User: Which surface of this target, a DUF2147 domain-containing protein from Acidobacteriaceae, does the 66-residue minibinder cover?

Target: MRCKSAVLLVGLMVCSTVLRAQKSTLLGDWREPTGSVLRIGYCGTEVCMKIISVSAHAPATVDIHNLNPGQRNRALCNLEIGSHFSLTDPTHASGGALYDPKSGRTYHGTMSVEGNDLKLRGYIGAPIFGKTETWHRVSEKIAVCASNGGR

Starting binder: GLLEDFLEFFRAYKDEKGLKSVEETYEDFLKENADDDLTDEDKQELEEVKKLFEEHKKEFAELFKQ

The predicted pose of the binder on its target:
């Protein structure tokens, strides 16, 4: 980062000292307990997540429990299930919404990273009305969903 | 309110875990919120939730009726 005091007399040249945003350790690919893989990334200034690989053990490849019958045939592959997360620091996000395809319900969400483990908590109303899952960071290459809604 | 949120959570919790009785579900919920990992504030909240369950057992049991 470089600053130059070039122009005192005419106008203020603001030194472009904009620090690059520190990369959150939340970003990347995470395996959930049943074997599916989720990709966490930025969506604007927020953090979002989507399914990039559906477990071979999944009971369905479509969103069969969605509360809107018109959406039950949408593919799980590439489905955004987490949205509106705000980073509180490089290892924590809060204020998110988590869609659970198993129930068709959307929960409040928080996330934290401890090394290679992601602690994901979903809850209804008060935080005690929830549960926490541990997901594990994926660092190897995996077969991912096709760009047009997974095959 | 708090009761309505707890009833909604309890229904979702039993369905997700495939639990078939109010007793199984409540016991599992308490296990997930074991006291040894809780702050004093969390312990107070858990006690309020326990009281709410005891006062409204009939409503929680109705979640398991067809």
């Amino acid at each position: 980062m470089r600053c130059k005091s070039a122009v005192l007399l005419v106008g203020l040249m603001v030194c472009s000292t904009v620090l690059r945003a520190q990369k959150s350790t939340l970003l990347g690919d995470w395996r959930e307990p049943t074997g599916s893989v989720l990709r966490i990334g930025y969506c604007g200034t927020e953090v979002c997540m989507k399914i990039i690989s559906v477990s071979a053990h999944a009971p369905a490849t479509v969103d069969i429990h969605n509360l809107n019958p018109g959406q039950r045939n949408r593919a799980l592959c590439n489905l955004e299930i987490g949205s509106h997360f705000s980073l509180t620091d490089p290892t924590h996000a809060s204020g998110g919404a988590l869609y659970d395809p198993k129930s068709g319900r959307t929960y409040h969400g928080t996330m934290s990273v401890e090394g290679n483990d992601l602690k994901l908590r979903g809850y209804i109303g008060a935080p005690i009305f929830g549960k926490t899952e541990t997901w594990h960071r994926v660092s190897e290459k995996i077969a991912v969903c096709a760009s047009n809604g997974g095959r | 309110g708090l009761l309505e949120d707890f009833l909604e959570f309890f229904r979702a919790y039993k369905d997700e875990k495939g639990l078939k009785s109010v007793e199984e579900t409540y016991e599992d919920f308490l296990k997930e919120n074991a006291d040894d990992d809780l702050t004093d504030e969390d312990k107070q909240e858990l006690e309020e939730v326990k009281k709410l369950f005891e006062e409204h057992k009939k409503e929680f049991a109705e979640l398991f009726k067809q």

Advisor: It covers a mostly hydrophobic target loop, I124 to F129, and neighbouring strands bearing charged residues. The binder's L2, F6, F9 and V49 surround target F129, while its F29, N33, E45 and L46 meet target I128. All structures and binding outcomes here are computed, not measured. Each variant is compared with the reference, the best design so far.

User: What happens with F to I at position 6 and E to M at position 8?

Advisor: Predicted affinity decreases sharply. In the reference's first helix, F6 touches target F129, while E8 lies against target I124 and forms a salt bridge with R105. The variant gives up both a ring and a charge and has no reliable pose, so either swap could be responsible.

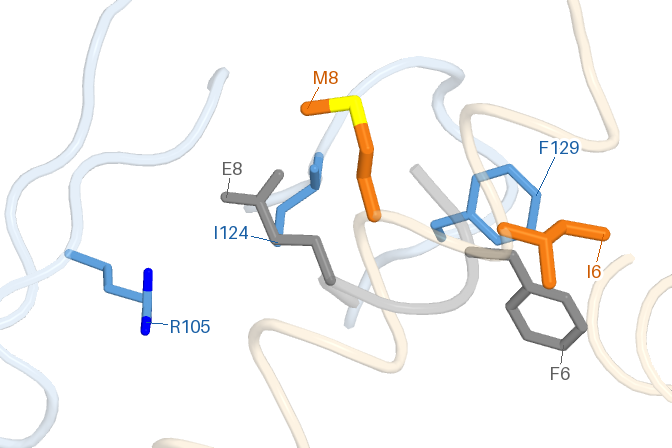
F to I at position 6 and E to M at position 8 near target R105, I124 and F129, with old side chains gray, new ones orange and target residues blue. Here and below, any dashes link polar atoms that lie close in one sampled model; a bond that most other predictions lack is treated as absent in the text.

User: And D to M at position 36?

Advisor: It ranks worse. This binder loop residue has no stable target contact in the reference, and the variant's placement is uncertain, so contacts don't explain the loss.

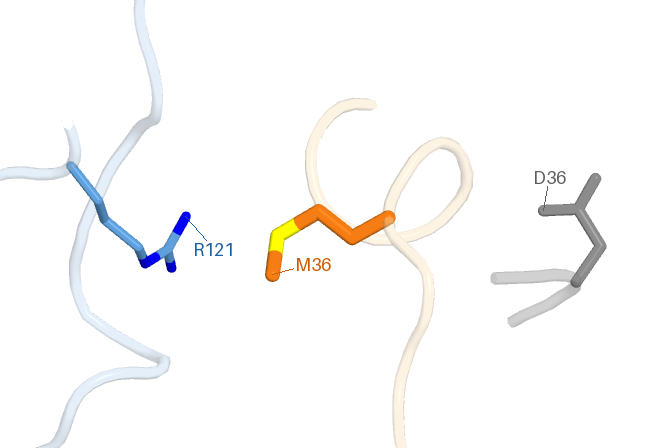
D to M at position 36, overlaid on the reference pose near target R121.

User: What about N to A at position 33?

Advisor: It comes out ahead in the prediction and becomes the reference. N33, in the binder's second helix, rests on target I128, which alanine only grazes. Meanwhile, binder L38 gains contact with I128, and binder D36 forms a salt bridge with target R121. The smaller side chain may let the binder's loop settle closer.

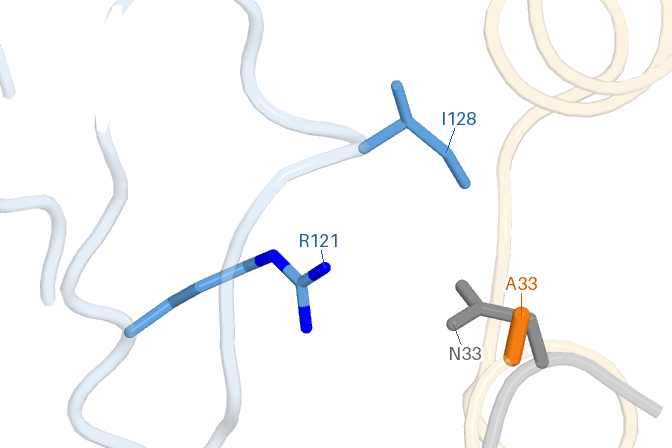
N to A at position 33, with target R121 and I128.

User: How do F to M at position 9 and L to S at position 46 fare?

Advisor: This variant is expected to be a much weaker binder. Binder F9 spans target I124, F129 and G130, and L46, in the third helix, meets target I128. No dependable pose emerges, but a flexible methionine and a small polar serine plausibly cover this hydrophobic patch less well.

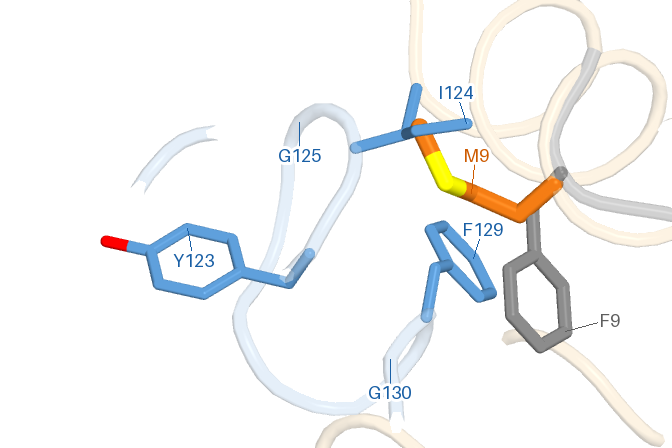
F to M at position 9, overlaid on the reference pose near target Y123, I124, G125, F129 and G130.

User: E to Q at position 16, with D to K at position 42?

Advisor: The pair ranks far worse. Binder E16 forms a salt bridge with target K131, though near the like-charged D100, and binder D42 skims target P127 and I128. Losing that bridge or reversing the charge at 42 could hurt, but the new contacts are uncertain.

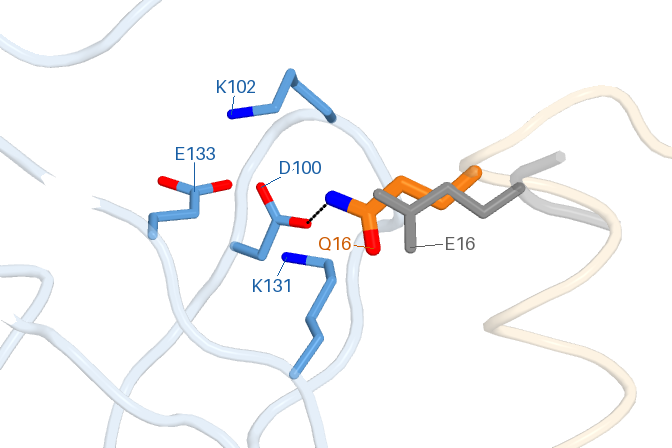
E to Q at position 16, with target D100, K102, K131 and E133.

User: What about L to Y at position 38 and L to I at position 46?

Advisor: Predicted affinity decreases greatly. Both binder leucines lie against target I128, and the variant cannot be placed reliably. A bulky ring or a branch nearer the backbone may spoil that fit.

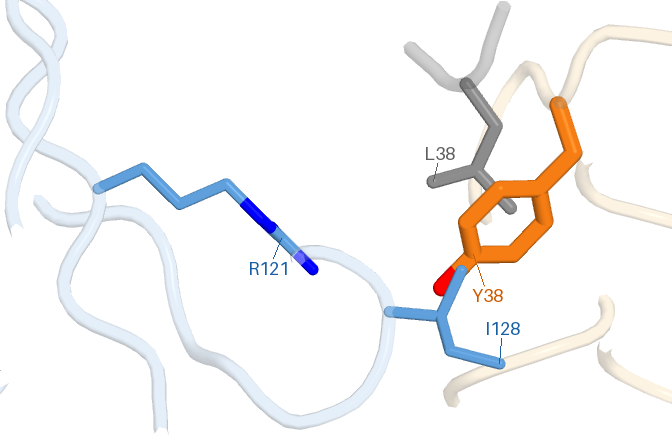
L to Y at position 38, with target R121 and I128.

User: And F to V at position 9 alone?

Advisor: It comes out far behind in the prediction, without a trustworthy pose. Valine is hydrophobic but probably too short to span target I124, F129 and G130 as the ring does. It also suits a helix less well.

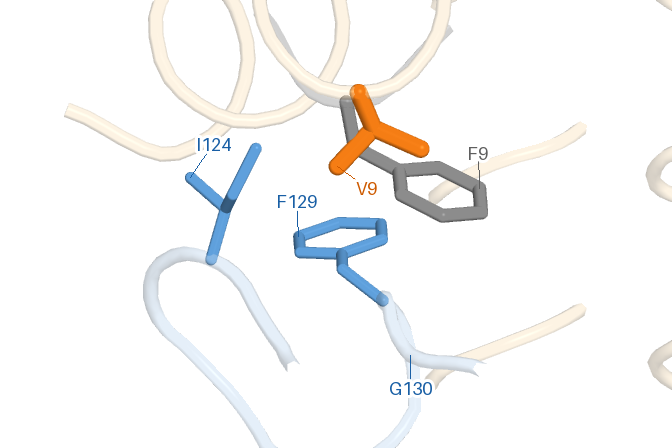
F to V at position 9, with target I124, F129 and G130.

User: What does F to L at position 6 do?

Advisor: A much weaker binder is expected. The reference sets F6 against target F129, whereas the variant has no settled placement. Together with the earlier isoleucine variant, this suggests that the ring's size or aromatic packing matters beyond hydrophobicity.

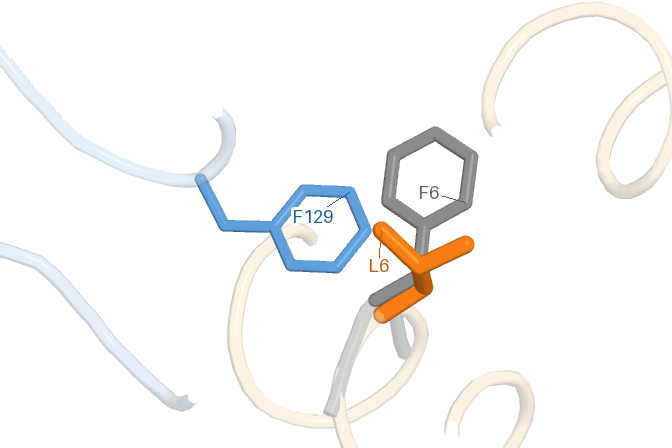
F to L at position 6, overlaid on the reference pose near target F129.

User: D to E at position 5, with A to F at position 33?

Advisor: This ranks far worse. Binder D5 sits against target G125 and F129, while A33 just brushes target I128. Both swaps add bulk and might crowd the target loop, though there is no reliable pose to confirm it.

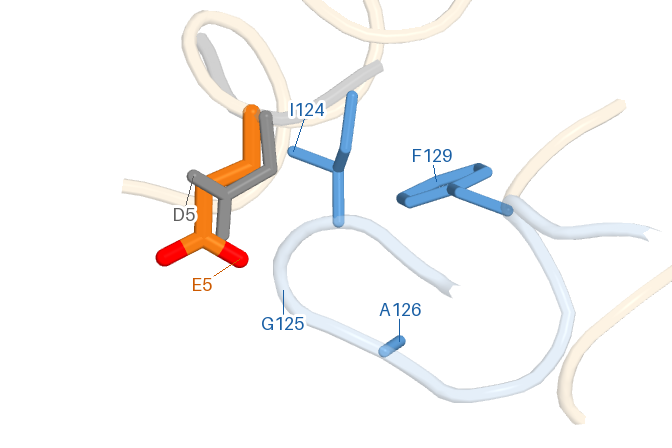
D to E at position 5, overlaid on the reference pose near target I124, G125, A126 and F129.

User: How about L to I at position 2 and L to F at position 38?

Advisor: Predicted affinity decreases steeply. Binder L2 contacts target F129, and binder L38 contacts target I128. The new contacts are unclear, but both replacements remain hydrophobic, so shape probably matters at one site or both.

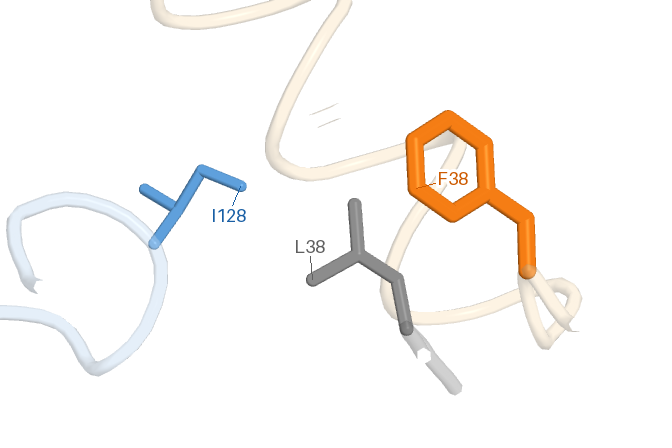
L to F at position 38, overlaid on the reference pose near target I128.

User: And L to Y at position 2 with E to N at position 16?

Advisor: The prediction puts it far behind, with no convincing pose. Tyrosine may be too large for leucine's place beside target F129, and neutral asparagine cannot reproduce glutamate's salt bridge to target K131.

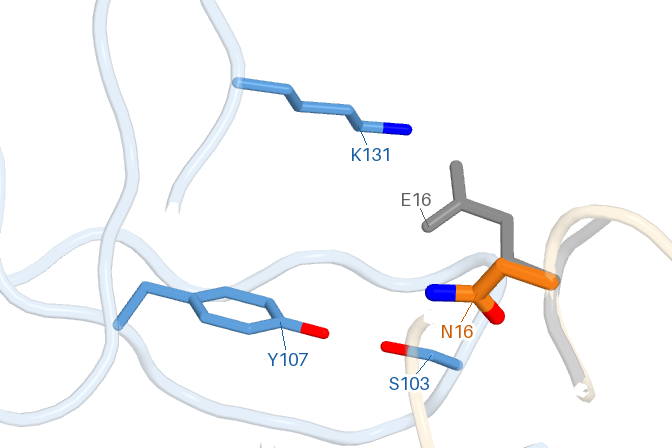
E to N at position 16, overlaid on the reference pose near target S103, Y107 and K131.

User: What about D to M at position 36 and L to E at position 38?

Advisor: The variant ranks much worse. In the reference, D36 pairs with target R121 and L38 covers target I128. The new arrangement is uncertain, but removing the salt bridge while putting a charge beside isoleucine could leave the binder's loop without a hold.

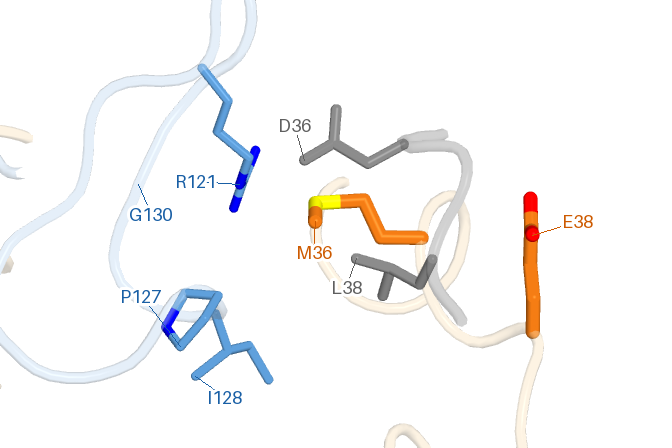
D to M at position 36 and L to E at position 38, with target R121, P127, I128 and G130.

User: A to G at position 12, with E to W at position 45?

Advisor: It is expected to bind far more weakly. Binder A12 lightly touches target R105 and Y107, as binder E45 does target A126 and I128. Glycine may loosen the first helix, or tryptophan may crowd the target loop; no dependable pose distinguishes these possibilities.

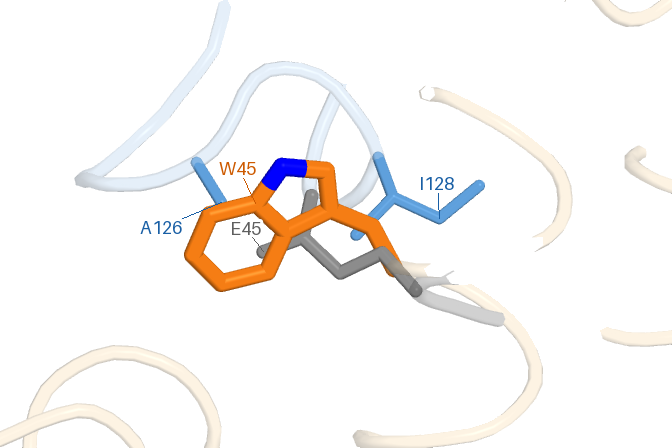
E to W at position 45, overlaid on the reference pose near target A126 and I128.

User: How do E to D at position 45 and V to A at position 49 fare?

Advisor: Predicted affinity increases, and both swaps join the reference. In the binder's third helix, D45 still grazes target A126 and I128, and A49 keeps valine's contact with target F129. Binder F29 now reaches F129 too. Shorter side chains may let the target loop sit deeper, though neither swap can be credited alone.

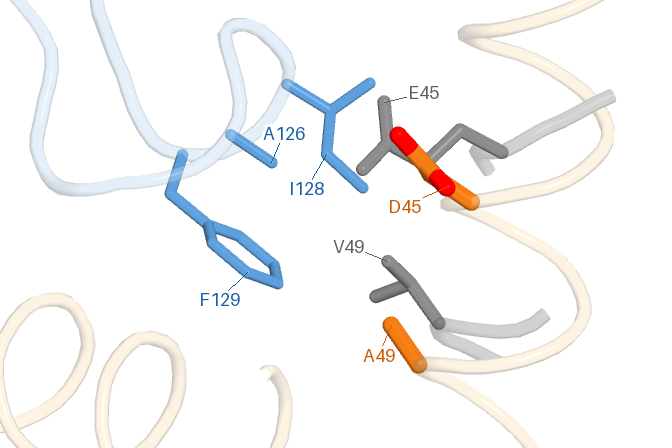
E to D at position 45 and V to A at position 49, with target A126, I128 and F129.

User: And F to S at position 9 with E to V at position 16?

Advisor: It ranks far worse and cannot be positioned with confidence. The swaps remove the ring covering target I124, F129 and G130 and the charge pairing with target K131. Every variant replacing either residue so far suffers a similarly large loss.

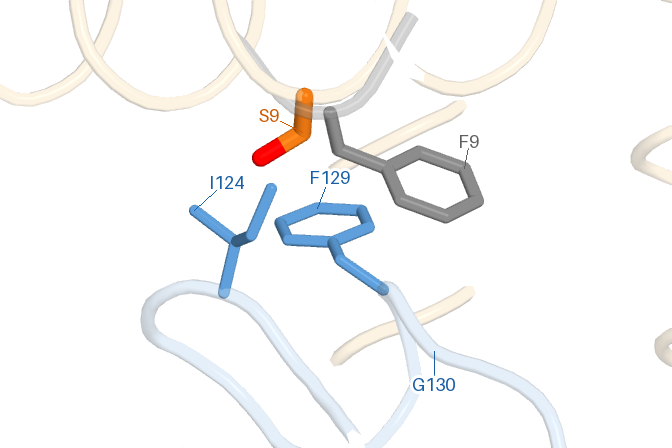
F to S at position 9, overlaid on the reference pose near target I124, F129 and G130.

User: What about D to M at position 36 and E to K at position 41?

Advisor: A stronger binder is expected, and both swaps are kept. Binder M36 trades aspartate's salt bridge with target R121 for packing against R121, P127 and I128. Binder E32 takes over that bridge and touches target K131, while binder F29 gains contact with I128. Position 41, in the third helix, has no stable target contact before or after. Since methionine at 36 also appears in variants that rank worse, its value seems to depend on the surrounding sequence, possibly including K41.

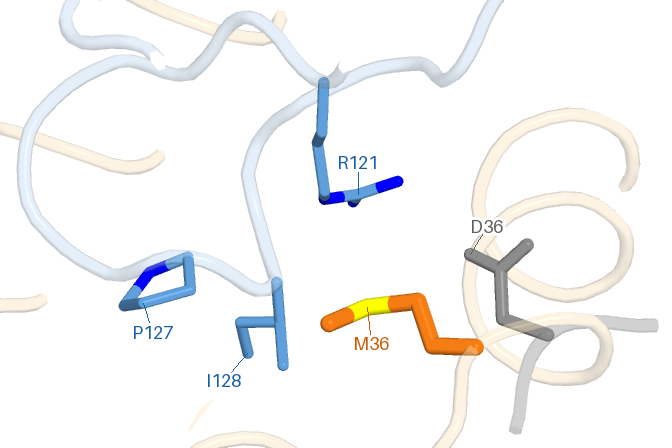
D to M at position 36, with target R121, P127 and I128.

User: What does D to A at position 5 do?

Advisor: It comes out behind in the prediction. Alanine keeps aspartate's contact with target F129 but touches I124 instead of G125. Elsewhere, binder E32 loses its salt bridge to target R121, its packing against K131 and its hydrogen bond to the T132 backbone, suggesting that the binder shifts.

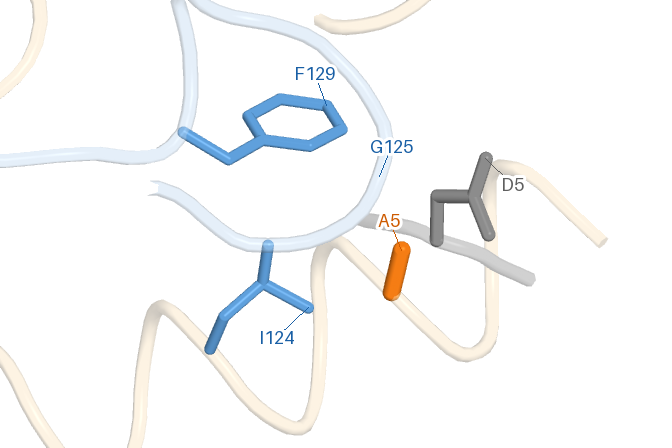
D to A at position 5, with target I124, G125 and F129.

User: And D to A at position 5 together with D to K at position 35?

Advisor: This also ranks worse than the reference. Binder A5 again meets target I124 and F129, and E32 loses the same interactions, although binder E16 gains packing against target K131. Position 35, in the second helix, makes no lasting target contact as either residue, so the swap at 5 is the likelier cause.

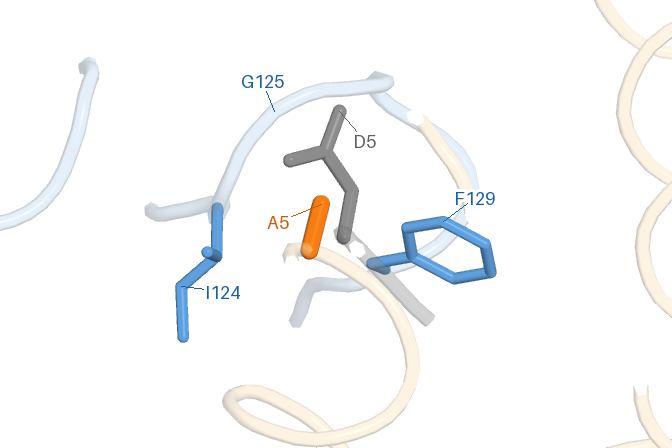
D to A at position 5 in the paired variant, with target I124, G125 and F129.

User: Which design is best overall?

Advisor: The one carrying A33, M36, K41, D45 and A49 ranks far better than the start and has a confidently predicted interface.

Its sequence is: GLLEDFLEFFRAYKDEKGLKSVEETYEDFLKEAADMDLTDKDKQDLEEAKKLFEEHKKEFAELFKQ

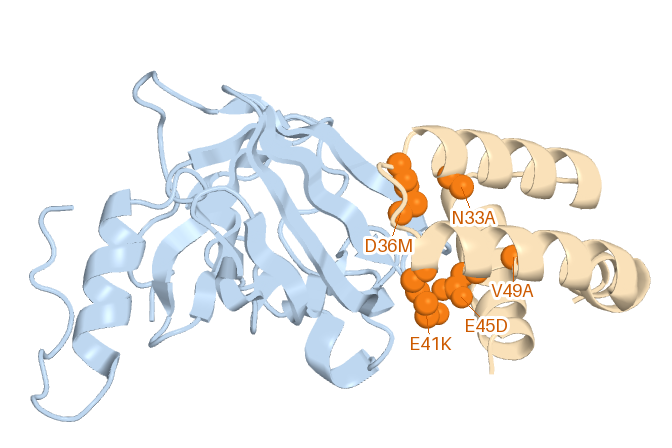
The whole final complex, with the target pale blue, the binder pale orange and side chains that differ from the start as orange spheres.

User: What does this target want from a binder?

Advisor: The predictions favor a close hydrophobic fit around target I128 and F129. Phenylalanines at binder positions 6 and 9 have the clearest support, since single swaps at either rank far worse. Binder L2, F29 and A49 complete the surroundings of F129, while F29, M36 and L46 meet I128 alongside D42 and D45. Small side chains are favored at 33 and, as a pair, at 45 and 49. Methionine suits 36 only in some settings.

At the rim, the predictions favor acidic binder residues: D5 against the target loop, E16 paired with target K131 and E32 with target R121. They argue against shrinking the rings at 6 and 9 or trimming D5 to alanine. Less certainly, because those swaps come in pairs, they also disfavor neutralizing E16, replacing the leucines at 2, 38 and 46, and putting large rings at 33 or 45.